# Mutating a nanobody against sulfoacetaldehyde reductase

The starting design was a nanobody of 112 residues, modelled against a helix and several neighbouring loops of a bacterial NADPH-dependent sulfoacetaldehyde reductase.

Target sequence: MNKPLVVITGASSGIGEAVARAMSQLGHPLLLLARRVERLEALDLPDALCRRVDVTDRDTLKLALEEAESRYGDTDCLINNAGLMQLGRADEQDPAEWDAMVDVNIKGVLNGIYAVARQMKARKGGTIINISSVAGIKGFPNHMAYCGTKFAVHGLSETLREELADDSVRVVTIAPGAVETELLSHTTSSEIKDGYEQWKDGMGGVITAEDIARCISFVYQQPQNVCIRELVVTATRQTA

Starting nanobody: EVQLVESGGGLVQAGGSLRLSCVASGITVEDEAIAWYRQPPGNERDWVATIYKGKPYYADSVKGRFTVSRDNAKNTLYLQMNSLEPEDTATYYCWDLFDEIWGQGTLVTVSS

Here is the predicted structure of the unmutated complex.
Amino acid sequence: MNKPLVVITGASSGIGEAVARAMSQLGHPLLLLARRVERLEALDLPDALCRRVDVTDRDTLKLALEEAESRYGDTDCLINNAGLMQLGRADEQDPAEWDAMVDVNIKGVLNGIYAVARQMKARKGGTIINISSVAGIKGFPNHMAYCGTKFAVHGLSETLREELADDSVRVVTIAPGAVETELLSHTTSSEIKDGYEQWKDGMGGVITAEDIARCISFVYQQPQNVCIRELVVTATRQTA
Amino acid sequence: EVQLVESGGGLVQAGGSLRLSCVASGITVEDEAIAWYRQPPGNERDWVATIYKGKPYYADSVKGRFTVSRDNAKNTLYLQMNSLEPEDTATYYCWDLFDEIWGQGTLVTVSS
């Protein structure tokens, strides 16, 4: 008896990698998606199909899911984890960064939903887990566009959950606080990077990608009729 | 291994032109968001121009004078700089937004 397929976007590092390892340890076959497929293959996980996918490319994403489903059966859990965080002052930031964050953080999530929602509805089962942020709950300086995209993830998740509830499809929003990952490396301002690192140090550290992965595993392992709609996870000392 | 290598910098008189090149390896420039930044002496890096999904973006200070373009066959990004002014003096870097890689930079000096 095989456990059902789990699909993870942005699986090559950070939260995505930690979730991939956690789901593999539970015995799930995986579809792992990232721009850098070599990093996915280096994870060396059993029963894992690794594919180079830009989540903003709807057709490529859909084709990758179809391939994995032909091997492992229907997708039972989609984890929309691919994300981009580029911080900057609104009056100085390159607008291409705004466009890229909208494309990845919003459209990438929509494309993942598009790839699974119809079959999950038709079979009356499945789980969609959207990785948002504390920045999707409140605003922060230097986070204008990023916050906007994460607020959008919260909004689309709530509407989708309500629409799919009668079809026994779960939609879950995970809102991490500061996590020890590579996300800040996308930010080009040394002043903003340094300020953010000082803030993390002032808290005595941050949560890990593994902490988030344990939360996601717990959420997914609930019975299908139990939906943890939203989980906000921060270091204890993080006030925001 | 992703690498970005800038070239084409040098000394030019005010009003002159230069074209900078950024040759990429390990990535396909067509699939990326690649920007030009510049670092004037003693200052932080300032955004200059970006190309993302074929669309160019420009800082107000260079609009109308600079043109960003790419040659996908050569995997190369270009910055055509016209009507150069002394305040354009800086080390120019290319930056790959998605892979978070800077080039090593090329120095442009504009004399009055």

All structures and binding changes were computed predictions, and none was measured in the laboratory. Numbering runs sequentially along each chain, without an antibody scheme.

The binder's CDR2 lay along the target helix, where Tyr52 and Lys53 engaged target Asp103 and Tyr57 engaged target Asp99. Binder Trp47 and Thr50 hydrogen-bonded to target Asp94, just before the helix. In CDR1, Asp31 and Glu32 held target Arg35. CDR3 reached the target loops bearing Arg35, Leu84 and His186, while binder Tyr37, Trp95 and Trp102 gathered around target Thr188.

1. The first mutant had glutamate in place of binder Asp99 and histidine in place of Glu100. It was predicted to bind more strongly than the starting design and became the running best. The longer Glu99 rested against target Arg36, which the aspartate had only grazed. His100 stayed against target Ser185 and His186 while removing a negative charge near target Glu182. Better reach and less repulsion may both have helped, but their effects were not separated.

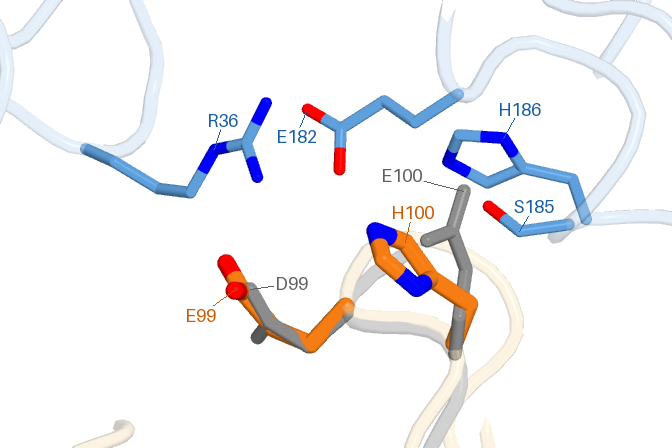
Glutamate in place of Asp99 and histidine in place of Glu100, with old side chains gray, new ones orange, and target Arg36, Glu182, Ser185 and His186 blue. Only one of the repeated predictions is pictured each time, with dashes for its possible hydrogen bonds; the text goes by what most predictions agree on, which may be fewer bonds.

2. With glycine in place of binder Lys53 and glutamate in place of His100, predicted affinity fell sharply. The nanobody adopted a different pose, with Glu100 just brushing target Lys121. Glycine offered nothing to replace the lysine's hydrogen bond to target Thr56 or its salt bridge with target Asp103. That loss plausibly mattered, although the restored negative charge may also have contributed.

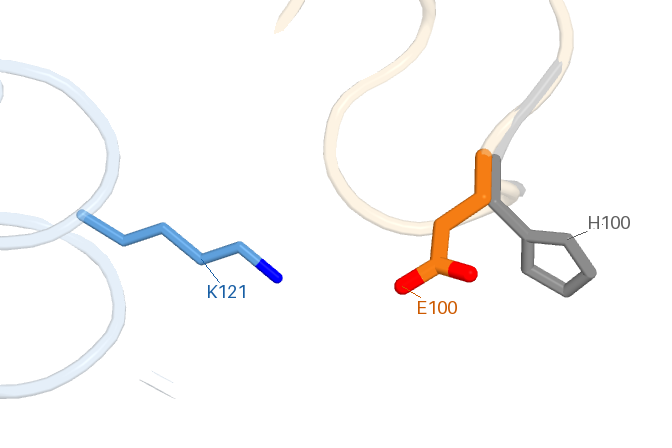
Glutamate in place of His100 near target Lys121, with the old binder laid onto the new pose.

3. Leucine was put in place of binder Tyr57. Predicted affinity worsened. Leucine still lay against target Pro95 and Ala96 but lost the tyrosine's packing and hydrogen bond with target Asp99. A salt bridge appeared between binder Glu99 and target Arg35, apparently without making up the difference.

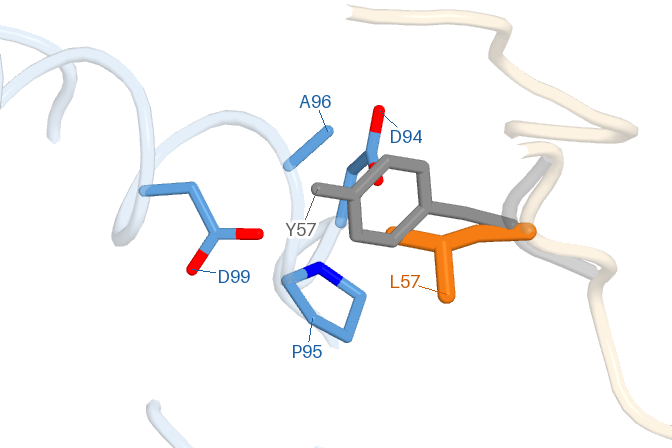
Leucine in place of Tyr57, beside target Pro95, Ala96 and Asp99.

4. With tyrosine in place of binder Leu97, the target was expected to be bound far less well than by the running best. Leucine had rested against target Gln86 and Glu97. Tyrosine instead hydrogen-bonded to target Asp94 and Glu97, and binder Phe98 lost its backbone hydrogen bond to target His186. The larger ring may have unsettled CDR3, and new hydrogen bonds need not repay the cost of taking polar groups out of water.

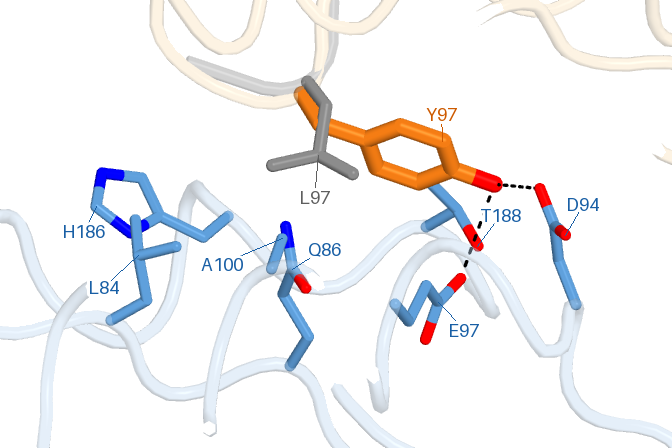
Tyrosine in place of Leu97, among target Gln86, Asp94, Glu97 and His186.

5. The mutant with phenylalanine in place of binder Tyr52 and alanine in place of Lys53 was predicted to bind far less strongly than the running best. It could not be placed reliably on the target, so its contacts were unknown. The mutations removed the hydroxyl and the positive charge that had engaged target Asp103, suggesting that this acid was an important anchor, though neither could be blamed alone.

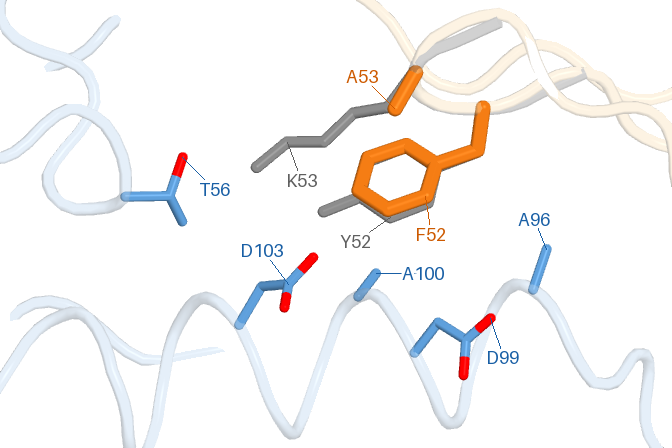
Phenylalanine in place of Tyr52 and alanine in place of Lys53, laid onto the earlier pose near target Thr56 and Asp103.

6. With isoleucine in place of binder Phe98, computed affinity went down. Isoleucine kept contact with target Arg35 but lost target Leu84 and Ala100, along with the backbone hydrogen bond to target His186. Binder Asp31 also lost its bond to target Arg35, while binder Val2, Leu97 and Glu99 gained contacts. The shorter, branched side chain probably filled this space less well than a phenyl ring.

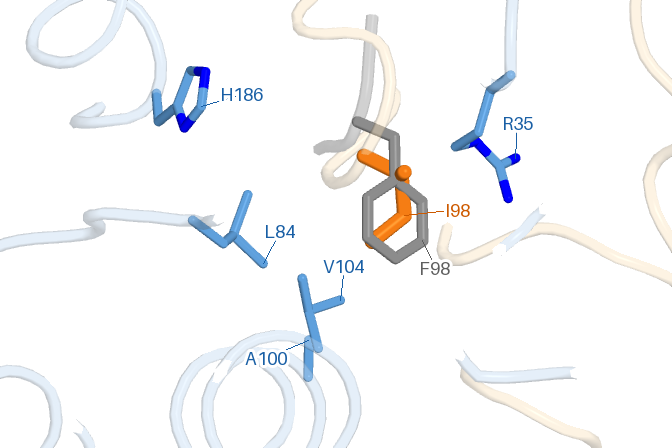
Isoleucine in place of Phe98, among target Arg35, Leu84, Ala100 and His186.

7. Glutamine was introduced in place of binder Tyr52. Modelled affinity worsened greatly. The tyrosine had lain across target Asp99, Ala100 and Asp103 and hydrogen-bonded to the last, whereas glutamine only skimmed the helix. A polar tip was apparently insufficient without a broad, rigid ring to position it and cover the surface.

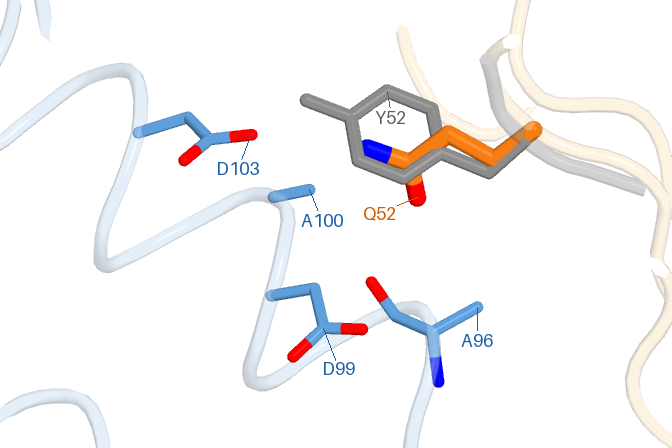
Glutamine in place of Tyr52, beside target Ala96, Asp99, Ala100 and Asp103.

8. Once glutamate stood in place of binder Leu97, binding was expected to be far weaker than that of the running best. The pose changed, and the new glutamate formed salt bridges with target Lys121 and Lys124, near the like charge of target Asp167. In the original pose it would have faced the target's own Glu97, a likely source of repulsion.

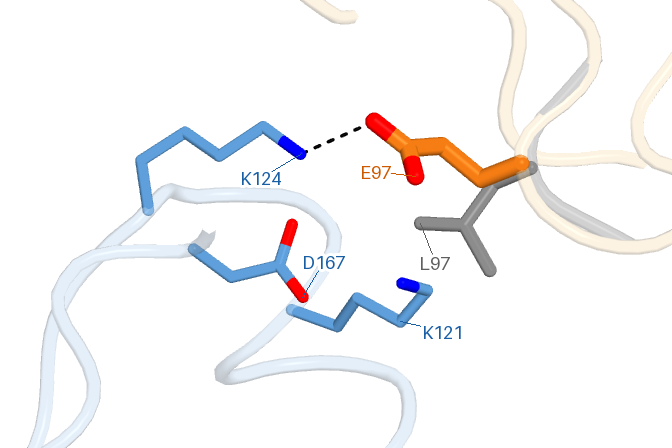
Glutamate in place of Leu97 near target Lys121, Lys124 and Asp167, with the old binder laid onto the new pose.

9. The mutant with serine in place of binder Ala33, in CDR1, was predicted to bind more strongly than the running best and was carried forward. Alanine had made no lasting contact, and serine only brushed target Ala96. Elsewhere, binder Phe98 lost contacts with target Leu84, Ala100 and His186, and binder Glu44 approached the like charge of target Glu191. These contacts did not explain the gain.

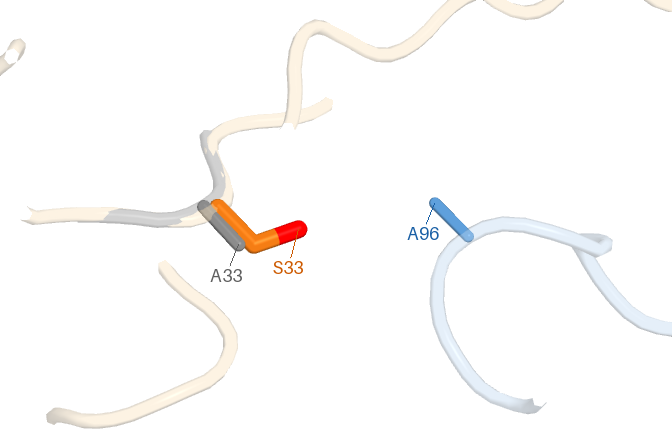
Serine in place of Ala33, near target Ala96.

10. With tyrosine in place of binder Phe98, predicted affinity declined. Both rings lay against target Arg35, so the contacts offered no clear cause. The added hydroxyl may have been poorly suited to the nonpolar target residues nearby.

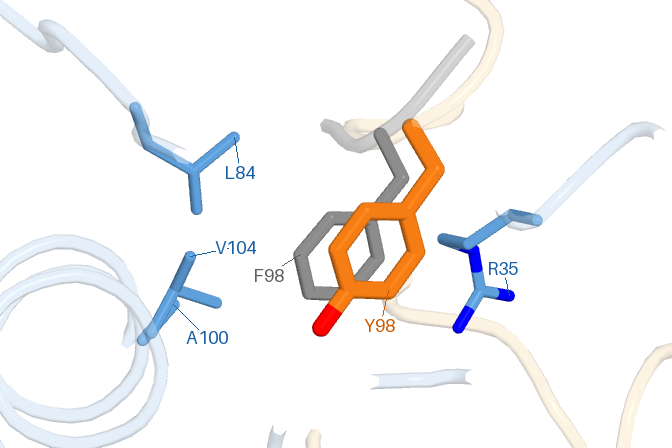
Tyrosine in place of Phe98, among target Arg35, Leu84, Ala100 and Val104.

11. Isoleucine was put in place of binder Tyr52, and lysine in place of Tyr57. Computed affinity worsened greatly, and no dependable pose emerged. Both rings that had covered the target helix were gone, together with the hydroxyls that had bonded to target Asp103 and Asp99. The result agreed with the earlier single mutations at these positions, although each one's share here was unknown.

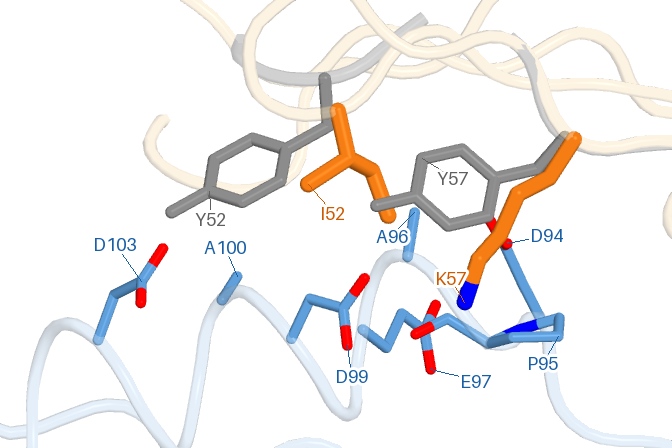
Isoleucine in place of Tyr52 and lysine in place of Tyr57, laid onto the earlier pose near target Pro95, Ala96, Asp99 and Asp103.

12. With serine in place of binder Tyr57 and tyrosine in place of His100, the target was expected to be held far more weakly than by the running best. Ser57 hydrogen-bonded to target Asp94 but gave up the packing on target Pro95, Ala96 and Asp99. Tyr100 stayed against target Ser185 and His186, moving its hydrogen bond from His186 to target Glu182. Uncovering the helix was a plausible cost, but neither mutation was tested alone.

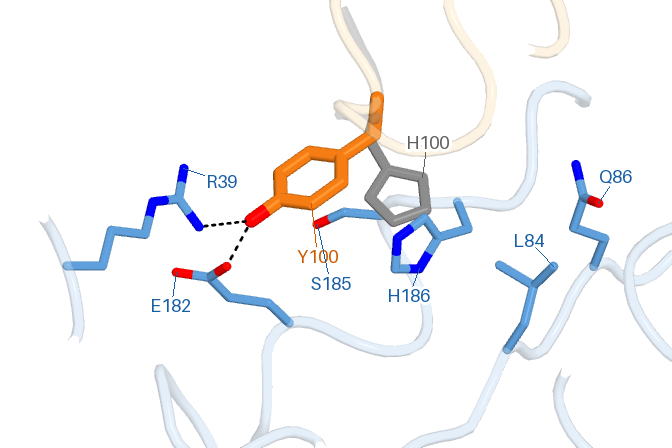
Tyrosine in place of His100, near target Glu182, Ser185 and His186.

13. The mutant with isoleucine in place of binder Thr50 was predicted to bind much less strongly than the running best. Isoleucine preserved the contact with target Ala96 but had no hydroxyl to offer target Asp94, and binder Tyr57 lost its packing against target Asp99. The bulkier, nonpolar group probably left Asp94 less well satisfied.

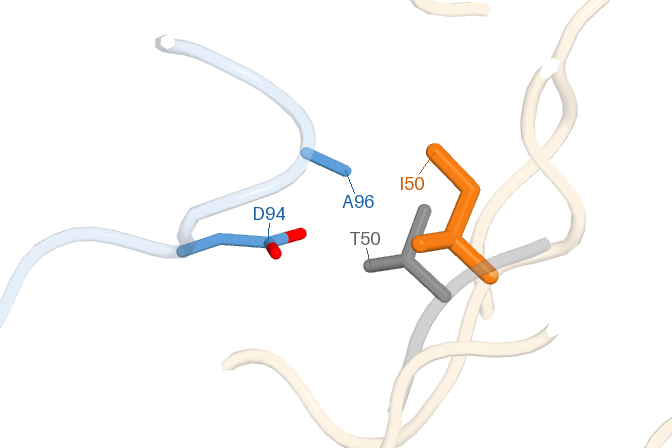
Isoleucine in place of Thr50, beside target Asp94 and Ala96.

14. With phenylalanine in place of binder Glu99, modelled affinity dropped steeply. The ring still lay against target Arg36 but could not form the salt bridge that glutamate made in the running best. Charge pairing therefore seemed to matter here beyond contact alone.

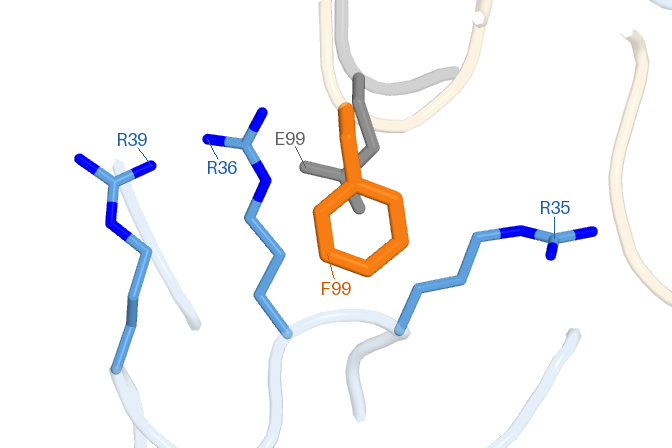
Phenylalanine in place of Glu99, near target Arg35, Arg36 and Arg39.

15. Lysine was introduced in place of binder His100. Predicted affinity improved, and the mutation was kept. Histidine had rested against target Ser185 and His186 and hydrogen-bonded to the latter. Lysine instead bonded to target Gln86 and to the backbone of target Met85 and Ser185. Its long, flexible chain probably let the amino group reach acceptors on both loops. Its charge may also have suited the neighbourhood of target Glu182, although no salt bridge appeared.

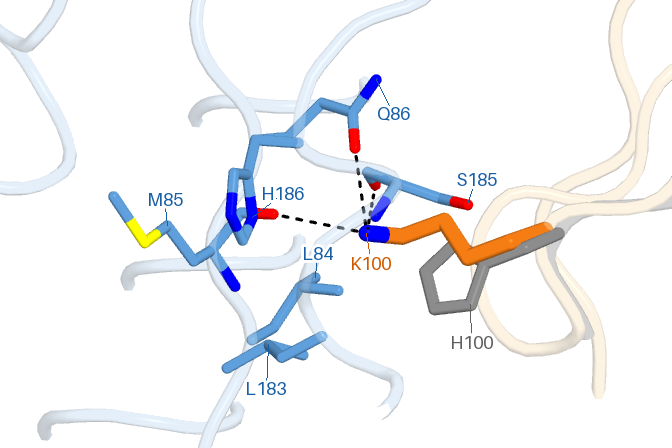
Lysine in place of His100, among target Met85, Gln86, Ser185 and His186.

The best design overall carried serine in place of Ala33, glutamate in place of Asp99 and lysine in place of Glu100. It was predicted to bind far more strongly than the starting design, and its interface was modelled with confidence.

Final nanobody: EVQLVESGGGLVQAGGSLRLSCVASGITVEDESIAWYRQPPGNERDWVATIYKGKPYYADSVKGRFTVSRDNAKNTLYLQMNSLEPEDTATYYCWDLFEKIWGQGTLVTVSS

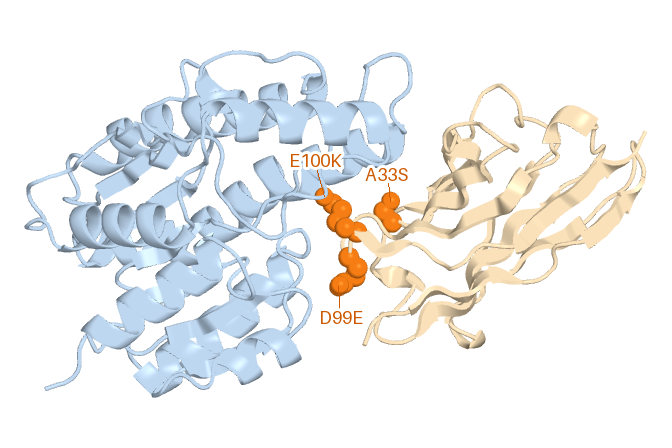
The whole final complex, with the target pale blue, the binder pale orange and the side chains that differ from the start as orange spheres.

Along the target's acidic helix, the predictions favored a binder that combined close packing with hydrogen-bond donors. This meant tyrosines at 52 and 57 to cover the helix and reach target Asp103 and Asp99, lysine at 53 to pair with target Asp103, and threonine at 50 for target Asp94. In CDR3 they favored nonpolar leucine at 97 and phenylalanine at 98, glutamate at 99 facing target Arg36, and lysine at 100 bridging the target loops. Serine was preferred to alanine at 33, for unclear reasons. Binder Asp31, Glu32, Tyr37, Trp47, Trp95 and Trp102 also supported the interface but were never varied.

The predictions disfavored replacing the CDR2 tyrosines with nonaromatic residues, removing the partners of charged target residues, placing a bulky ring or an acid at 97, and exchanging the phenyl ring at 98 for a branched or hydroxyl-bearing side chain.